Interviewer: What is the target, and where does the binder sit?

Designer: It is a DUF4160 domain-containing protein from Clostridium, possibly just one domain. The site combines a helical stretch with the loop at the chain's end.

Interviewer: The target's sequence is: MGKLFAIDYTVIYMKHFDTDRHIDPHFHVKILNTDQKASISILSKTIIAGNIDQYTLKLIQTWIMIHQEELIANWNRAVIGKEIYSINPKFRL

The starting minibinder, 82 residues long, is: SKRAVMRSIRKQGKAITKEMRKVAKKASPEDAQILQDLINQLKDLIKEQESKTAAKAKEVFDAAMILINVNIGKIRARIAAQ

Predicted structure:
């Protein structure tokens, strides 16, 4: 499991070899101190599994647009067990 | 056209940079540094769009503007609470 980004209570991460249930490039988000967590497709920017509030989802979708190349690069490493690098977040969530 | 899109992006970028500098004068040192980082990131982002399609440049710039305005709103709220 590789943490991509954490600020305040929002943690965004990828899992290695995470292709069993969903083959599309995706990552996971967890809002600490809540029960909100979701898997989000990088390409469609939609929730694959779980639930998060709409305001947070919109910010995450906006963040994907800025970091899409870095997210896909990390996904390609993660699916073959290579190191996942944290993303220096532009424009803070 | 790509030229028209870039002209609009640069104009909007200058305006929001001016606003961030004005807010920074009233902000804590920590928040002023956040605003300066946003200014630098926006400058770099706009430069990066010169080699992209008009559609891609607009998409990425609009995304950055959303996030910048969220940050400005948070910092303004902290200033008001001082």
């Amino acid at each position: 499991m590789g943490k991509l980004f954490a600020i305040d209570y929002t943690v965004i991460y990828m899992k290695h070899f995470d292709t069993d249930r969903h083959i599309d490039p995706h990552f996971h988000v967890k809002i600490l101190n809540t029960d909100q967590k979701a898997s989000i497709s990088i390409l469609s920017k939609t929730i694959i599994a779980g639930n998060i509030d709409q305001y947070t989802l919109k910010l995450i979708q906006t963040w994907i647009m800025i970091h899409q190349e870095e997210l896909i690069a990390n996904w390609n490493r993660a699916v073959i067990g290579k190191e996942i690098y944290s993303i220096n977040p532009k424009f803070r969530l | 056209s790509k030229r028209a899109v870039m002209r609009s992006i640069r104009k909007q970028g200058k305006a929001i940079t001016k606003e961030m500098r004005k807010v920074a004068k009233k902000a804590s040192p920590e928040d002023a540094q956040i605003l300066q980082d946003l200014i630098n990131q926006l400058k770099d982002l706009i430069k990066e769009q010169e080699s992209k399609t008009a559609a891609k440049a607009k998409e990425v710039f609009d995304a950055a503007m959303i996030l910048i305005n969220v940050n400005i709103g948070k910092i303004r709220a902290r200033i008001a609470a001082q």

Designer: Its second and third helices meet the target around Phe91. Every structure and outcome here is a computer prediction, with nothing measured in a lab.

Interviewer: Tell me whether the binder replacements L45V, E48W and V60L affect binding.

Designer: They seem to: predicted binding weakens sharply, leaving no reliable pose. Leu45 normally rests against target Phe91, and Glu48 pairs with target Lys90. Valine is shorter and tryptophan cannot form that salt bridge, so either may contribute.

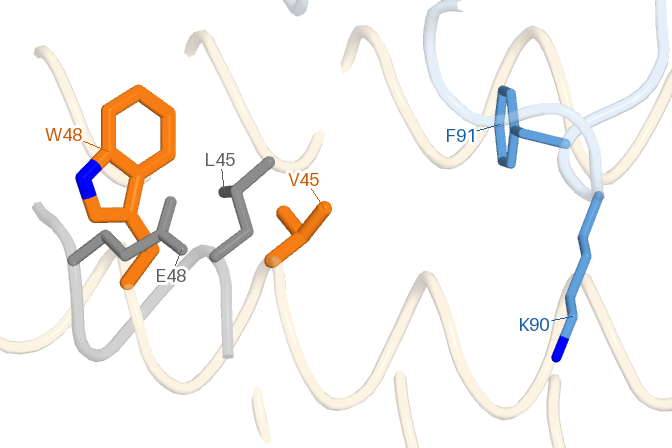
L45V and E48W near target Lys90 and Phe91, with old side chains gray, new ones orange and target residues blue. Dashes in these pictures mark polar contacts in a single prediction; the text goes by what most predictions agree on, which may be fewer bonds.

Interviewer: If the binder carried K2L, I9F, Q41E and N71Q, would binding get stronger?

Designer: Yes, it is predicted to, and this design becomes the current lead. Binder positions 2 and 9 make no lasting target contact, and Glu41 keeps glutamine's contacts. The longer Gln71 hydrogen-bonds to the target backbone at Arg92 and Leu93 instead of Phe91 and Arg92, while binder Leu67 gains target Trp63. No single replacement can take the credit.

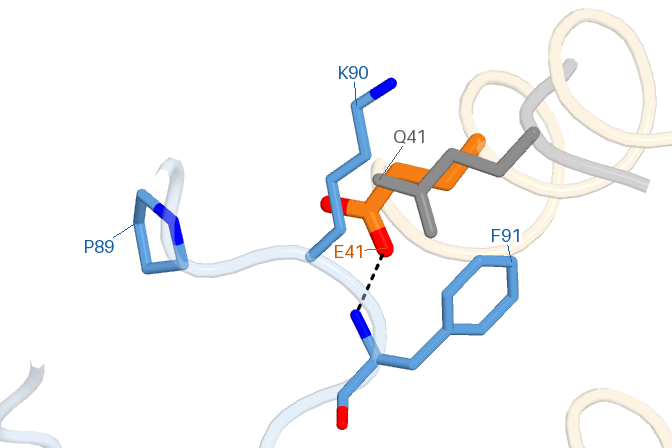
Q41E beside target Pro89, Lys90 and Phe91.

Interviewer: Does the L45M, K52H and A63K variant represent an improvement?

Designer: No, a large predicted regression, with no dependable pose. In the current lead, Leu45 touches target Phe91, Lys52 pairs with target Glu69, and Ala63 nestles against target Thr62, Met65 and Ile66. Lysine may crowd that last spot, while histidine probably gives up the salt bridge.

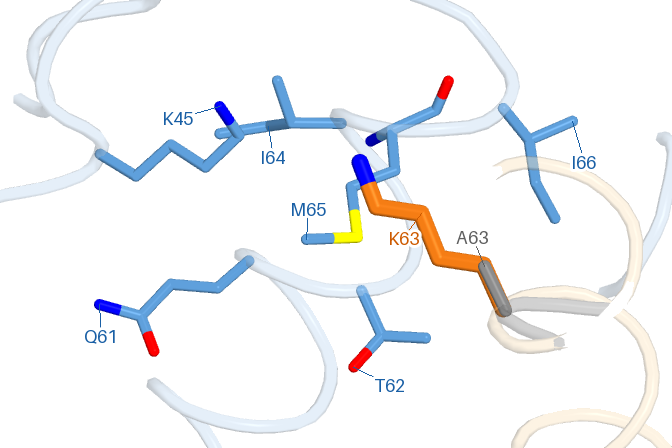
A63K overlaid on the earlier pose, near target Thr62, Met65 and Ile66.

Interviewer: Tell me whether L38R, E41D and A64E affect binding.

Designer: They seem to: modelled binding falls steeply, and the placement becomes uncertain. All three original side chains touch target Phe91. New charges beside that ring are plausibly costly, and the shorter aspartate may miss Glu41's backbone hydrogen bond.

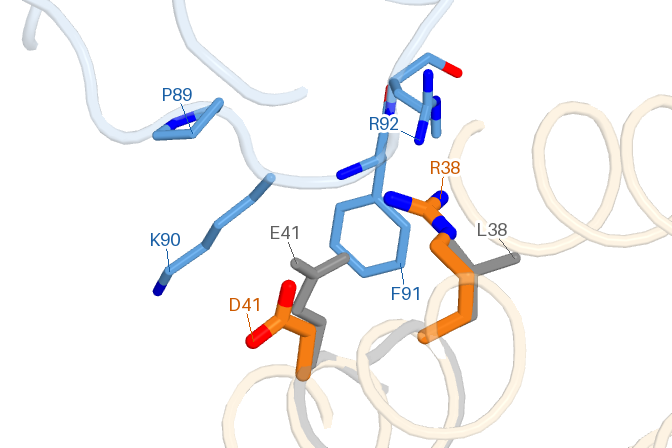
E41D and L38R overlaid on the earlier pose, near target Lys90, Phe91 and Arg92.

Interviewer: With E59D, L67F and Q71L, would binding get stronger?

Designer: No, it is expected to weaken greatly. Phe67 reaches target Leu59 and Leu93 but leaves Thr62. Leu71 also touches target Leu59, but its side chain cannot make glutamine's hydrogen bonds, and binder Ile34 loses target Arg92. The added hydrophobic contact apparently doesn't make up for the losses.

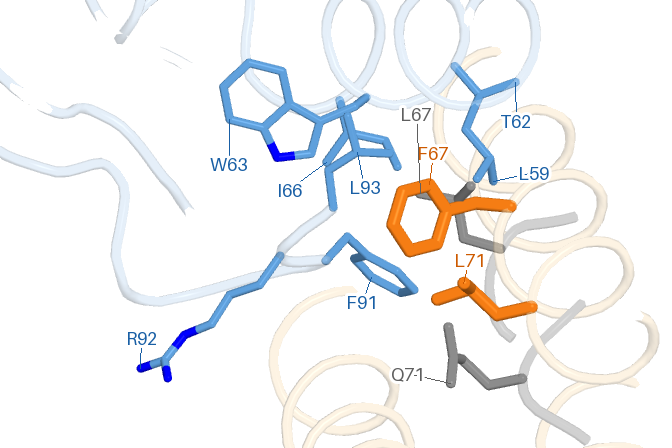
L67F and Q71L among target Leu59, Trp63, Phe91 and Leu93.

Interviewer: Is E48R alone an improvement?

Designer: No, a predicted regression. Reversing the charge removes the salt bridge to target Lys90, and arginine finds no stable partner. Other contacts appear, including a hydrogen bond from binder Lys74 to target Leu93, but Glu41 and Gln71 each lose a bond to the target backbone.

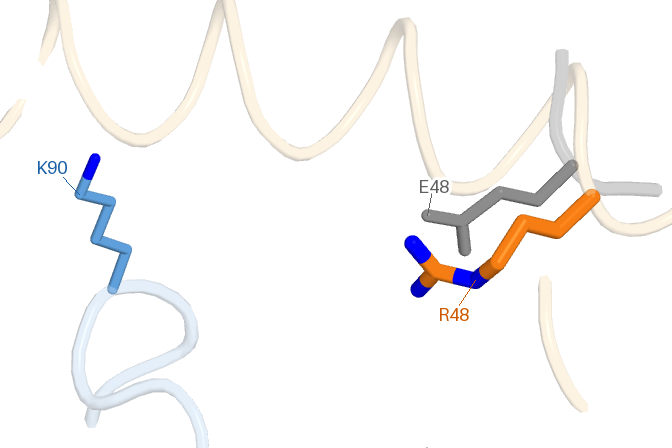
E48R beside target Lys90.

Interviewer: Tell me whether L38H affects binding.

Designer: It seems to: computed binding weakens. Histidine still touches target Phe91 and adds Arg92, but binder Leu67 loses target Trp63 and Gln71 loses its bond to target Leu93. A polar ring may fit here less well than leucine, shifting the neighboring helix.

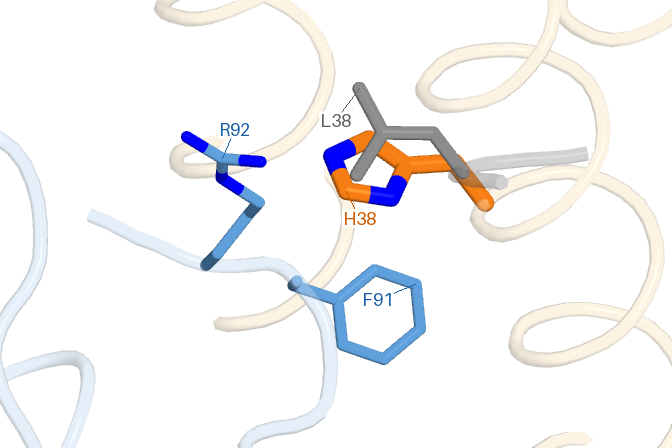
L38H beside target Phe91 and Arg92.

Interviewer: If the binder carried R7K, E41K, E59Q and Q71N, would it bind more strongly?

Designer: No, predicted binding is far weaker, without a trustworthy pose. Lys41 would put a positive charge near target Lys90, where glutamate sits comfortably, and Asn71 shortens a side chain that bonds to the target backbone. The effects cannot be separated.

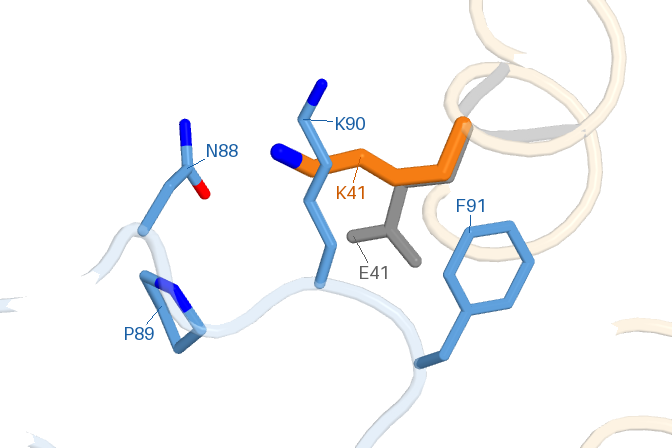
E41K overlaid on the earlier pose, near target Lys90 and Phe91.

Interviewer: Does A64E by itself represent an improvement?

Designer: No, a severe predicted regression, and no convincing complex emerges. Ala64 lies directly against target Phe91, so glutamate probably brings both excess bulk and a buried charge. This replacement could by itself account for the earlier loss with L38R and E41D.

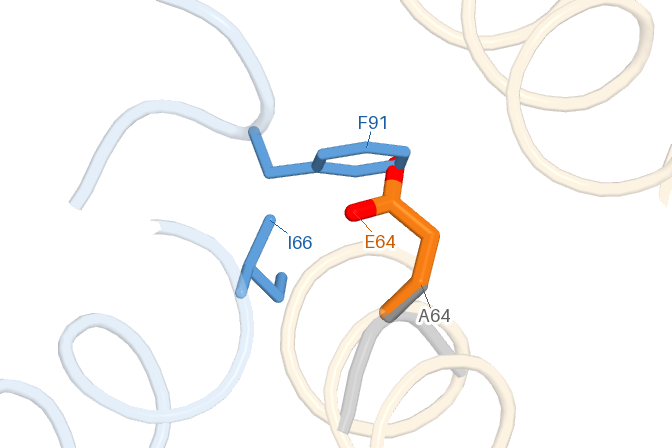
A64E overlaid on the earlier pose, near target Ile66 and Phe91.

Interviewer: Tell me whether L38I, L42R, L67M and Q71V affect binding.

Designer: They seem to: expected binding drops drastically, with no settled pose. Leu38 and Leu67 both touch target Phe91, and Leu42 grazes it. This design reshapes that hydrophobic lining, adds a charge and removes Gln71's hydrogen-bonding group, any of which might matter.

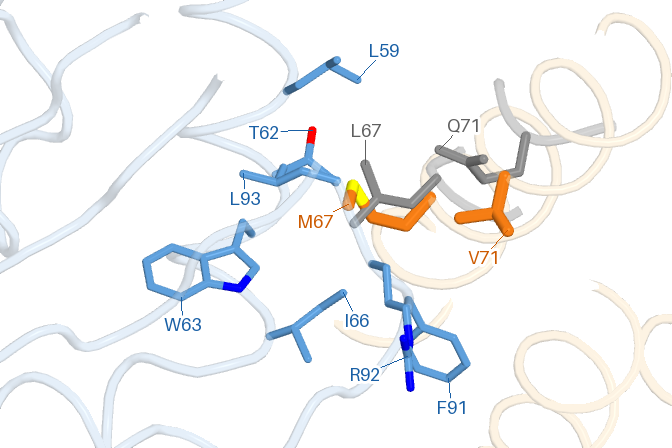
L67M and Q71V near target Trp63, Phe91, Arg92 and Leu93.

Interviewer: Would I68F make binding stronger?

Designer: No, it is predicted to become much weaker, and the binder has no clear placement. Ile68 sits against target Phe91. Phenylalanine is hydrophobic too, so its size or shape is the likelier problem: a second ring may not fit.

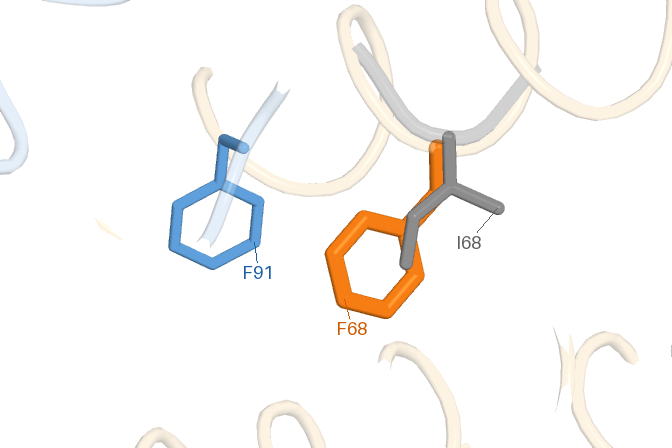
I68F beside target Phe91.

Interviewer: Is the I34D, M65L and Q71N variant an improvement?

Designer: No, a modelled regression. Asp34 trades isoleucine's packing on target Arg92 for a salt bridge, and binder position 65 stays off the interface. Asn71 keeps the backbone bond to target Arg92 but loses the packing there and the bond to Leu93. A new salt bridge is no guarantee of a predicted gain.

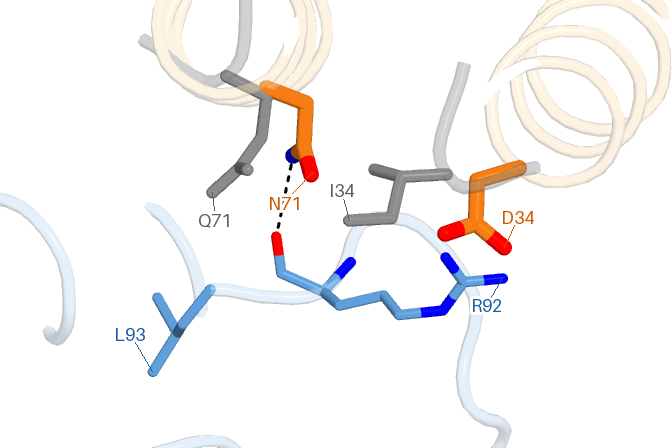
Q71N and I34D beside target Arg92 and Leu93.

Interviewer: Tell me whether E41A, L45F, K52Y and A64V affect binding.

Designer: They seem to: predicted binding deteriorates badly, and the pose is unresolved. Alanine cannot make Glu41's side-chain hydrogen bond, nor tyrosine Lys52's salt bridge to target Glu69. Phe45 and Val64 may also crowd target Phe91.

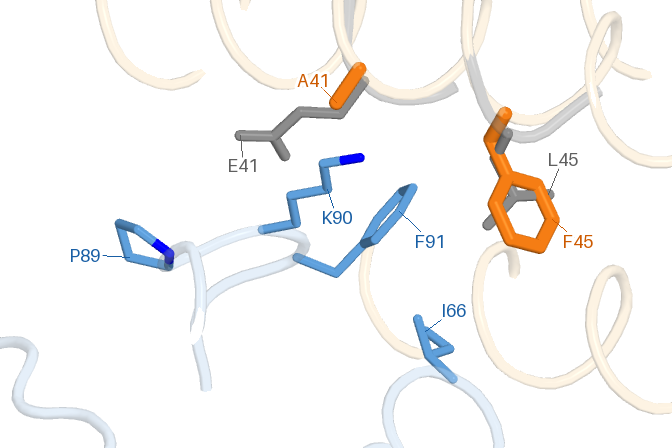
E41A and L45F overlaid on the earlier pose, near target Lys90 and Phe91.

Interviewer: With L42W, L45R, A63Y and A64Y, would binding get stronger?

Designer: No, it is expected to be far weaker, with no credible pose. Both alanines sit close against the target, Ala63 at its helix and Ala64 at its Phe91, so tyrosines probably clash. Trp42 and Arg45 add further bulk and a charge near that ring.

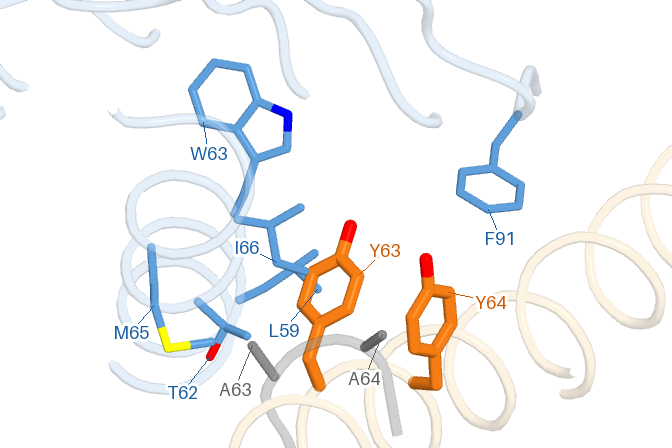
A63Y and A64Y near target Thr62, Met65, Ile66 and Phe91.

Interviewer: Does K74F represent an improvement?

Designer: No, a computed regression. Lysine only brushes target Leu93, and phenylalanine only brushes target Tyr55, while binder Gln71 loses its backbone bond to target Arg92. The ring seems to find little to pack against at this edge.

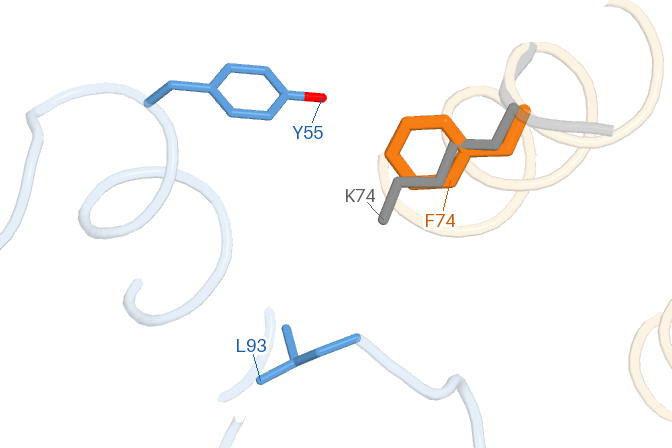
K74F near target Tyr55 and Leu93.

Interviewer: Tell me whether E48R, I68T and K74R together affect binding.

Designer: They seem to: predicted binding improves, making this design the current lead. Arg74 hydrogen-bonds to the backbone of target Leu93, Arg48 gives up the Lys90 salt bridge to lie against target Pro89, and the smaller Thr68 only skims target Phe91. Yet Glu41 loses its bond to target Phe91 and Gln71 loses both backbone bonds, so contacts don't fully explain the gain. Since E48R alone fares worse, the benefit presumably depends on one or both of its companions.

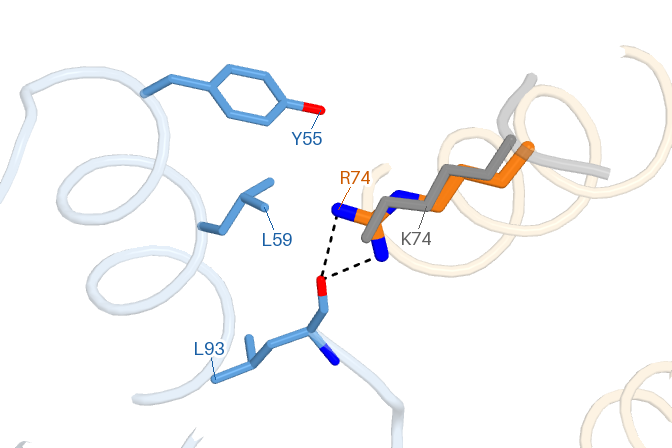
K74R near target Tyr55, Leu59 and Leu93.

Interviewer: If the binder carried L42E, V60L, A63D and L67E, would binding get stronger?

Designer: No, modelled binding weakens dramatically, and no pose can be trusted. Leu67 spans target Thr62, Trp63, Ile66 and Phe91, with Ala63 alongside. Acidic side chains would probably lose their surrounding water on this mostly hydrophobic surface without finding charged partners.

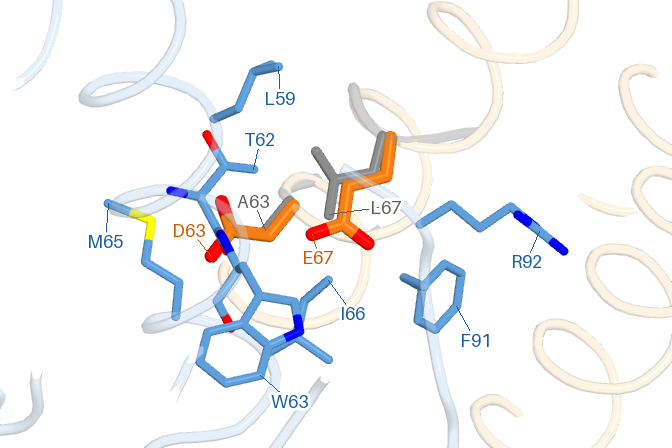
L67E and A63D overlaid on the earlier pose, near target Thr62, Trp63, Ile66 and Phe91.

Interviewer: Is the K56R variant an improvement?

Designer: Yes, a predicted improvement, and it becomes the current lead. Lysine only grazes target Met65 and Gln68, whereas arginine hydrogen-bonds to that methionine's backbone and forms a salt bridge with target Glu69. Its broad guanidinium group plausibly lets it serve both partners. Binder Glu59 also takes over from Ala63 in touching target Met65.

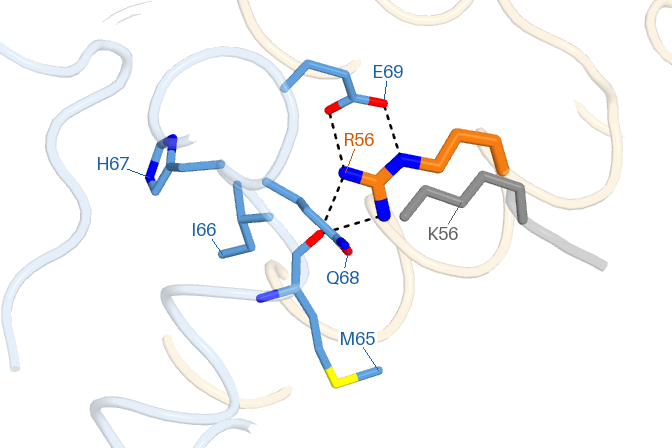
K56R beside target Met65, Gln68 and Glu69.

Interviewer: Which design comes out best overall?

Designer: That one, carrying K2L, I9F, Q41E, E48R, K56R, I68T, N71Q and K74R. It is predicted to bind far better than the start, with a confidently modelled interface.

Its sequence is: SLRAVMRSFRKQGKAITKEMRKVAKKASPEDAQILQDLINELKDLIKRQESKTAARAKEVFDAAMILTNVQIGRIRARIAAQ

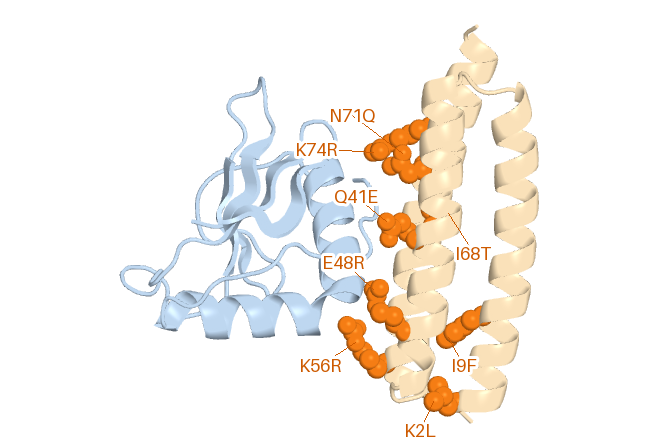
The final complex, with the target pale blue, the binder pale orange and side chains that differ from the start as orange spheres.

Interviewer: So what does this target want from a binder?

Designer: The predictions favor a snug, nonpolar pocket for target Phe91, built from binder Leu38, Leu45, Ala64 and Leu67. Leu67 also reaches the target's helix, where binder Val60, Ala63 and Ile66 add packing.

Around that core they favor long polar side chains. Arg56 engages target Glu69 and the Met65 backbone, the clearest gain from a single replacement. Glu41 and Arg74 bond to the target backbone at Lys90 and Leu93, while Gln71 joins Ile34 against target Arg92, though support for those three polar choices comes only from combined replacements.

The predictions disfavor glutamate at binder position 64, histidine at 38, phenylalanine at 68 or 74, and arginine at 48 on its own. More tentatively, they suggest keeping position 63 small and avoiding new charge or bulk anywhere in the pocket around target Phe91.